Student: The target is a nuclear transport factor 2 family protein from Sphingobacteriaceae, and its site spans several strands with neighboring loops and helices.

Target sequence: MTFKTVLLFFLSFGLTTGMFAQTRKPGSAQQNLSSNKQMADQAILAIRKDVQTINSKKLKKEHYTYESAGCVEEGVVDYYFDEKAIVKIVESGSIGDGSWVDEYYYQSGKVIFCFQTIVGGPAIGKVTKTEYRFYVKDGSIVKVLEGTKTIKADSKASESLQNANKIFKAYASKDFAAALCN

Starting minibinder, 74 residues: MSAREIRESIAELERKVERIKSLAGGNTRAGRFAEYILRLARDNADSQAEAFISYAFSFLNSLVKKVEERAASQ

Predicted structure:
Amino acid sequence: MTFKTVLLFFLSFGLTTGMFAQTRKPGSAQQNLSSNKQMADQAILAIRKDVQTINSKKLKKEHYTYESAGCVEEGVVDYYFDEKAIVKIVESGSIGDGSWVDEYYYQSGKVIFCFQTIVGGPAIGKVTKTEYRFYVKDGSIVKVLEGTKTIKADSKASESLQNANKIFKAYASKDFAAALCN
Amino acid sequence: MSAREIRESIAELERKVERIKSLAGGNTRAGRFAEYILRLARDNADSQAEAFISYAFSFLNSLVKKVEERAASQ
């Protein structure tokens, strides 16, 4: 399985806009707005780099399975440790012929990035797959992507943050159904 | 499908999603996946409406039964 390619392509597109590079107006409201956008883009670059670093390491993995009727079929939770710290969690499962893979990335016990892949839809051509990316800094959503499109952070983003915390805490009990199905 | 048939079908799918969320919770796998399937039907309500709406009915009818059985067993 080759999952490496997704992160590299999407993050690079946000960094190459020529709009910042062309602006040379000191001491104006335009300068302040340009500086704020530059800081937000730098935050996303830093998160991307941290995620790439996590994925480049040989990490100890602990593999768990679960299921809960009416919620998840063939559930899997993989915890990835950098020494004693959880830095990545991959949770997957299915409902009927629909399925998902959710990846959560952590720094110092706090989520920094979520990557969600959802598969479902009619068998009339290519498989319908939808990808979401949530960039998180200091407990707050910085950006949400659906595929390559920036979308507004809403209840879906806050739910993803809640789930990142729930599954992180579930390592203690290993009761993933209680954590994710209730 | 006519525009009216599409609107009526989407409204019925919305009721099924609300049924699932009321029994399972909105921030559960069942609730979130139900919302996703409804969104697929809405997003394809013009060019491939019959295929996506038919799929959504099949999926959500099955999921409603699973969620109802879970609720009854608790």

Tutor: The binder meets that site mainly through its second and third helices. All structures and binding outcomes here are computed predictions, with nothing measured experimentally.

Student: What does Y36W do in the binder's second helix?

Tutor: It outperforms the start in silico and becomes the parent sequence. Binder Tyr36 packs against target Ile118 and Thr130, hydrogen bonding to the latter. Tryptophan keeps those contacts and also reaches target Val119, Gly120 and Thr128, so its larger ring probably helps by covering more of the strands.

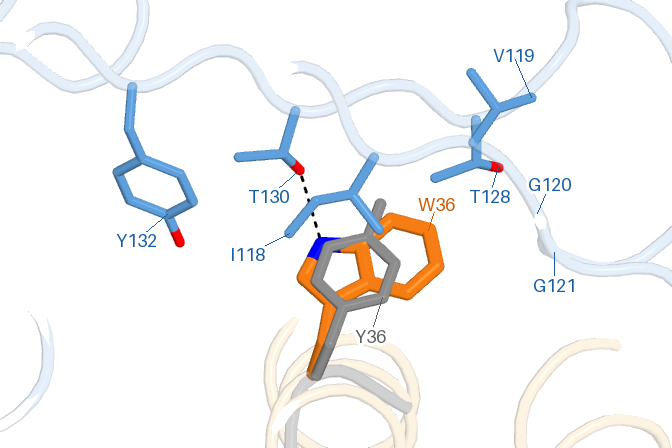
Y36W near target Ile118, Val119 and Thr130, with the old side chain gray, the new one orange and target residues blue. These views use one predicted model apiece and draw its polar contacts as dashes; only those that persist from model to model count as bonds in the text.

Student: How about L40F/Q48I?

Tutor: This variant ranks worse than the parent sequence. Phenylalanine at binder position 40 meets target Thr128 just as leucine does, while the loop mutation gives up a faint contact with target Ile124. Neither side chain finds a new partner, though either could be responsible.

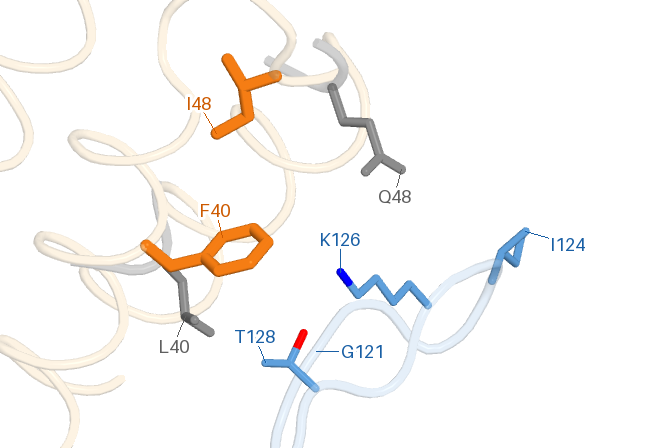
L40F/Q48I with target Ile124 and Thr128.

Student: And K66Y/V67N, in the third helix?

Tutor: The calculation disfavors it. Binder Lys66 forms a salt bridge with target Glu73, which tyrosine trades for packing against target Gly70. Binder Asn67, like valine, only grazes that glycine. Losing the charge pair is a plausible cost, but the mutations aren't separated.

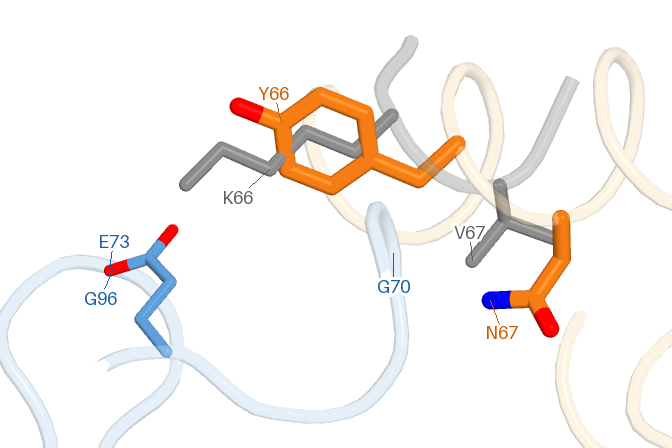
K66Y/V67N beside target Gly70 and Glu73.

Student: What happens with R39L?

Tutor: It underperforms in silico. Binder Arg39, in the second helix, hydrogen bonds to target Tyr132 and forms a salt bridge with target Glu146. Leucine can do neither and merely brushes the tyrosine, suggesting that this spot prefers a positive, polar group.

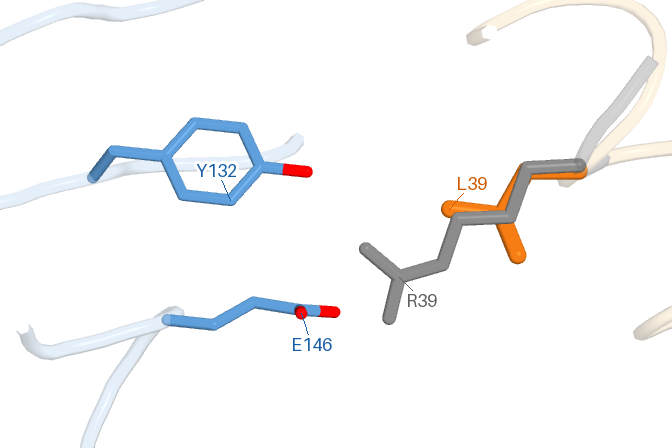
R39L facing target Tyr132 and Glu146.

Student: How does W36Y/F59K fare?

Tutor: It ranks far worse. Binder position 36 retains only its contact with target Ile118. In the third helix, binder Phe59 rests against target Ile95, whereas lysine pairs with target Asp97 instead. The new salt bridge apparently cannot make up for reduced packing across both helices.

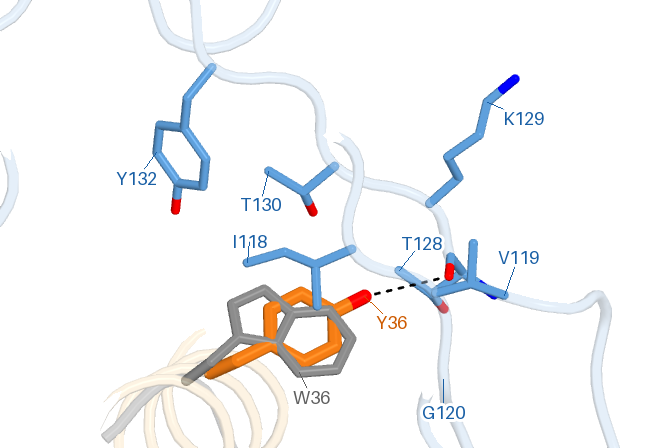
W36Y among target Ile118, Thr128 and Thr130.

Student: What about R39E/R70L?

Tutor: The pair is strongly disfavored by the calculation. Binder Glu39 still hydrogen bonds to target Tyr132, but the salt bridge switches from target Glu146 to Lys156. Late in the third helix, binder Arg70 hydrogen bonds to target Ser68 and the Ala69 backbone, which leucine's side chain cannot do. Either change may contribute.

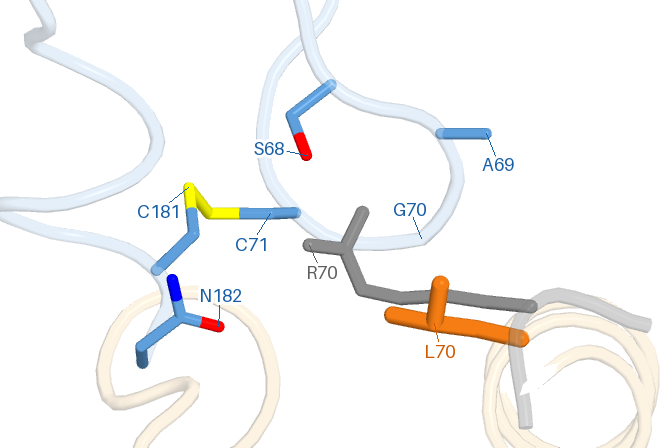
R70L alongside target Ser68, Ala69 and Gly70.

Student: Where does R29Y/F52S land?

Tutor: It underperforms the parent sequence by a wide margin in silico. Binder Arg29, in the second helix, has salt bridges to target Glu91 and Asp102; tyrosine substitutes hydrogen bonds and adds packing against target Val72. In the third helix, serine loses binder Phe52's contacts with target Pro122 and Ile124. Uncovering that hydrophobic patch may be costly, though its share is unknown.

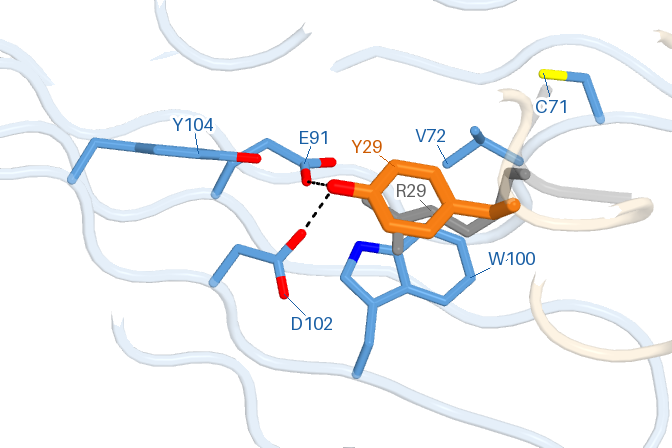
R29Y with target Val72, Glu91, Trp100 and Asp102.

Student: And Y55N by itself?

Tutor: That ranks far worse. From the third helix, binder Tyr55 lies against target Asp97, Gly121 and Pro122, hydrogen bonding to the aspartate and the glycine backbone. Asparagine keeps only the proline contact, and is probably too short to bridge the two target loops.

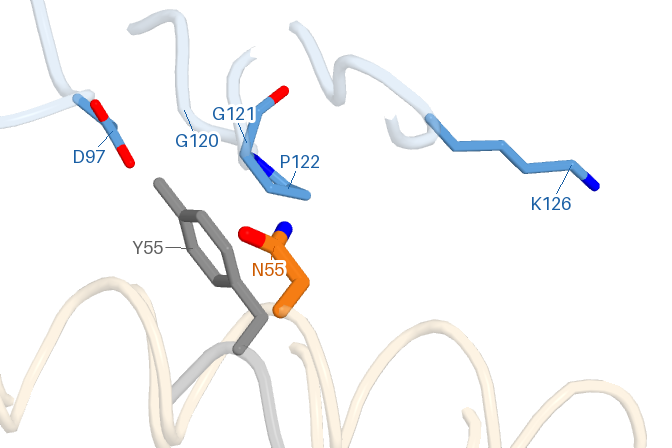
Y55N near target Asp97, Gly121 and Pro122.

Student: What does V67F do?

Tutor: The calculation disfavors it heavily. Phenylalanine packs against target Gly70, which valine hardly reaches, but elsewhere binder Asn27 and Arg39 lose hydrogen bonds to target Gln162 and Tyr132, respectively. The bulky ring may shift the binder; the local contact alone doesn't explain the drop.

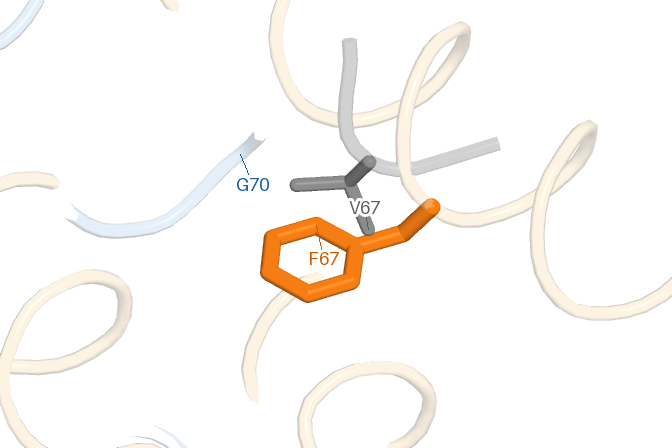
V67F next to target Gly70.

Student: How about W36R/R39K?

Tutor: This variant ranks far worse. Binder Arg36 hydrogen bonds to target Thr130 and the backbones of Gly120 and Thr128, yet packs only against target Ile118. Binder Lys39 has no stable partner here. Extra hydrogen bonds seem insufficient to offset the combined loss of ring packing and the salt bridge.

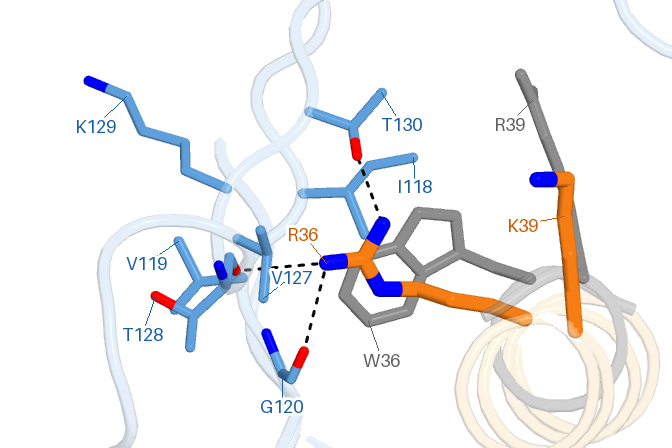
W36R/R39K with target Ile118, Gly120, Thr128 and Thr130.

Student: What is the outcome for Y55E?

Tutor: It greatly underperforms in silico. Glutamate touches target Pro122 and Ile124 but loses tyrosine's hydrogen bonds. Repulsion from target Asp97 is possible, but since neutral asparagine also fares poorly, the missing ring and hydroxyl are the simpler explanation.

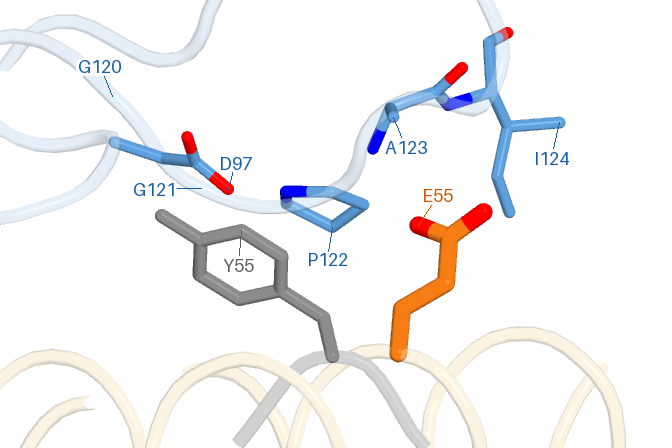
Y55E beside target Asp97, Pro122 and Ile124.

Student: And R39K/A49P?

Tutor: The calculation favors it, so both mutations enter the parent sequence. Binder Lys39 keeps the salt bridge to target Glu146 in this setting, though not the hydrogen bond to target Tyr132. Neither alanine nor proline at binder position 49 has a lasting target contact. Proline might steady the beginning of the third helix, but the contacts don't establish which mutation helps.

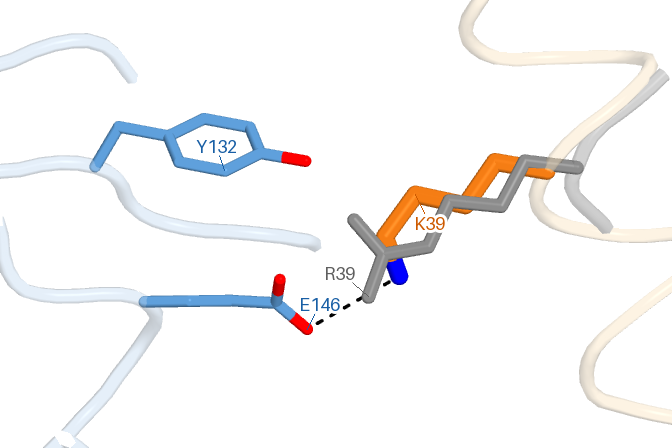
R39K facing target Tyr132 and Glu146.

Student: What comes of R29P/F33M in the second helix?

Tutor: It ranks better and is carried forward as the parent sequence. Proline gives up arginine's salt bridges, keeps the packing against target Cys71, Val72 and Trp100, and adds target Cys181. Methionine retains phenylalanine's contacts with target Gly98, Ser99, Trp100 and Ile118 while also reaching Ile95. A compact ring and a flexible chain may together fit this largely nonpolar surface better.

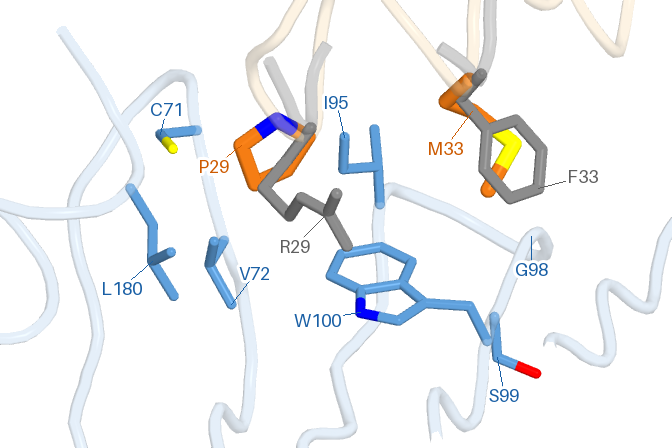
R29P/F33M among target Cys71, Val72, Ile95 and Trp100.

Student: How does F52R/V67L compare?

Tutor: It underperforms that parent sequence in silico. Arginine loses phenylalanine's packing with target Pro122 and Ile124. Leucine settles against target Gly70, while binder Arg70 loses its contacts with that glycine and target Ser68. Both the uncovered patch and crowding near the loop could matter.

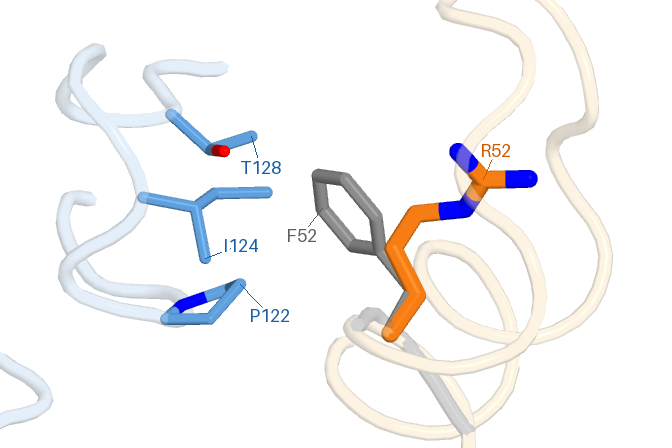
F52R near target Pro122 and Ile124.

Student: What about R32V/Y55R?

Tutor: The calculation disfavors it. Binder position 32, in the second helix, only skims the target with either residue. Binder Arg55 keeps target Pro122 and hydrogen bonds to target Thr128, but drops tyrosine's links to target Asp97 and Gly121. That fits the other replacements of this tyrosine, although the mutation isn't isolated here.

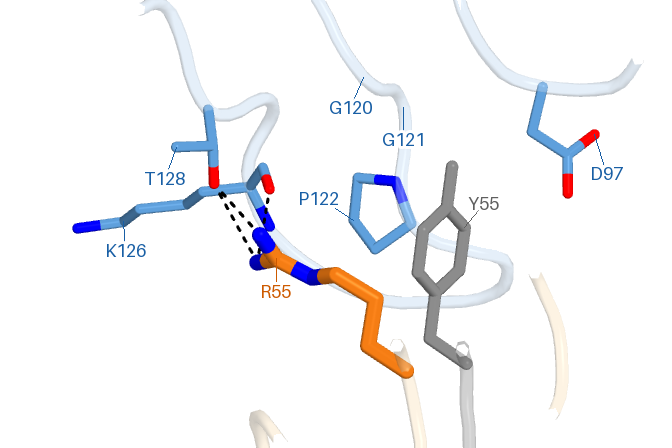
Y55R with target Asp97, Pro122 and Thr128.

Student: And W36Y/S47T?

Tutor: It ranks about level, and the parent sequence stays. Tyrosine holds target Ile118 and Thr130, including the hydrogen bond, but lacks tryptophan's wider reach. Binder position 47 has no persistent target contact either way. The contacts don't explain the tie; threonine may compensate, or tryptophan may matter less in this background.

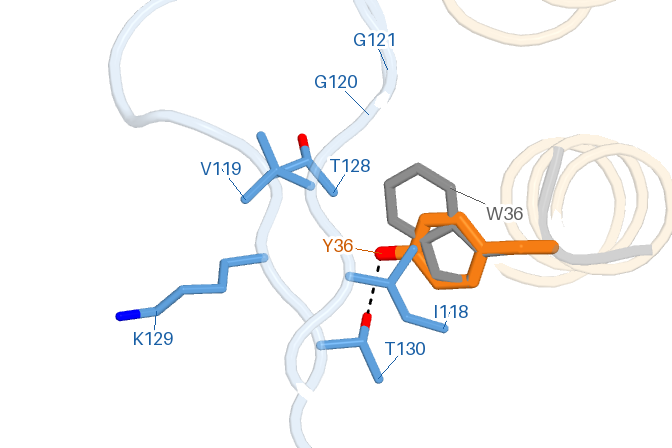
W36Y beside target Ile118, Val119 and Thr130.

Student: Which design is best overall?

Tutor: The variant carrying R29P/F33M/Y36W/R39K/A49P, which ranks far better than the start and has a confidently predicted interface.

Its sequence: MSAREIRESIAELERKVERIKSLAGGNTPAGRMAEWILKLARDNADSQPEAFISYAFSFLNSLVKKVEERAASQ

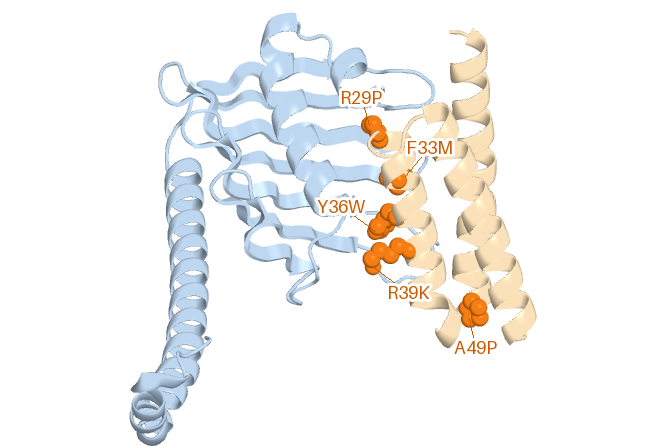
The whole final complex, with the target pale blue, the binder pale orange and side chains differing from the start as orange spheres.

Student: So what does this target want from a binder?

Tutor: On the binder's second helix, the predictions favor an aromatic residue at 36 over target Ile118 and Thr130, with tryptophan ahead when compared alone. They also favor nonpolar Pro29 and Met33 as a pair around target Trp100, and a positive residue at 39 facing target Glu146. Lysine serves there when accompanied by binder Pro49.

On the third helix, the clearest preference is for Tyr55, bridging the target's loops. Paired mutations suggest, less firmly, keeping binder Phe52 and Phe59 on their hydrophobic patches, Lys66 opposite target Glu73, and Arg70 by target Ser68. The predictions disfavor leucine at binder position 39, a bulky ring at 67, and trading the interface's aromatic residues for charged or small polar ones, even when new polar contacts form.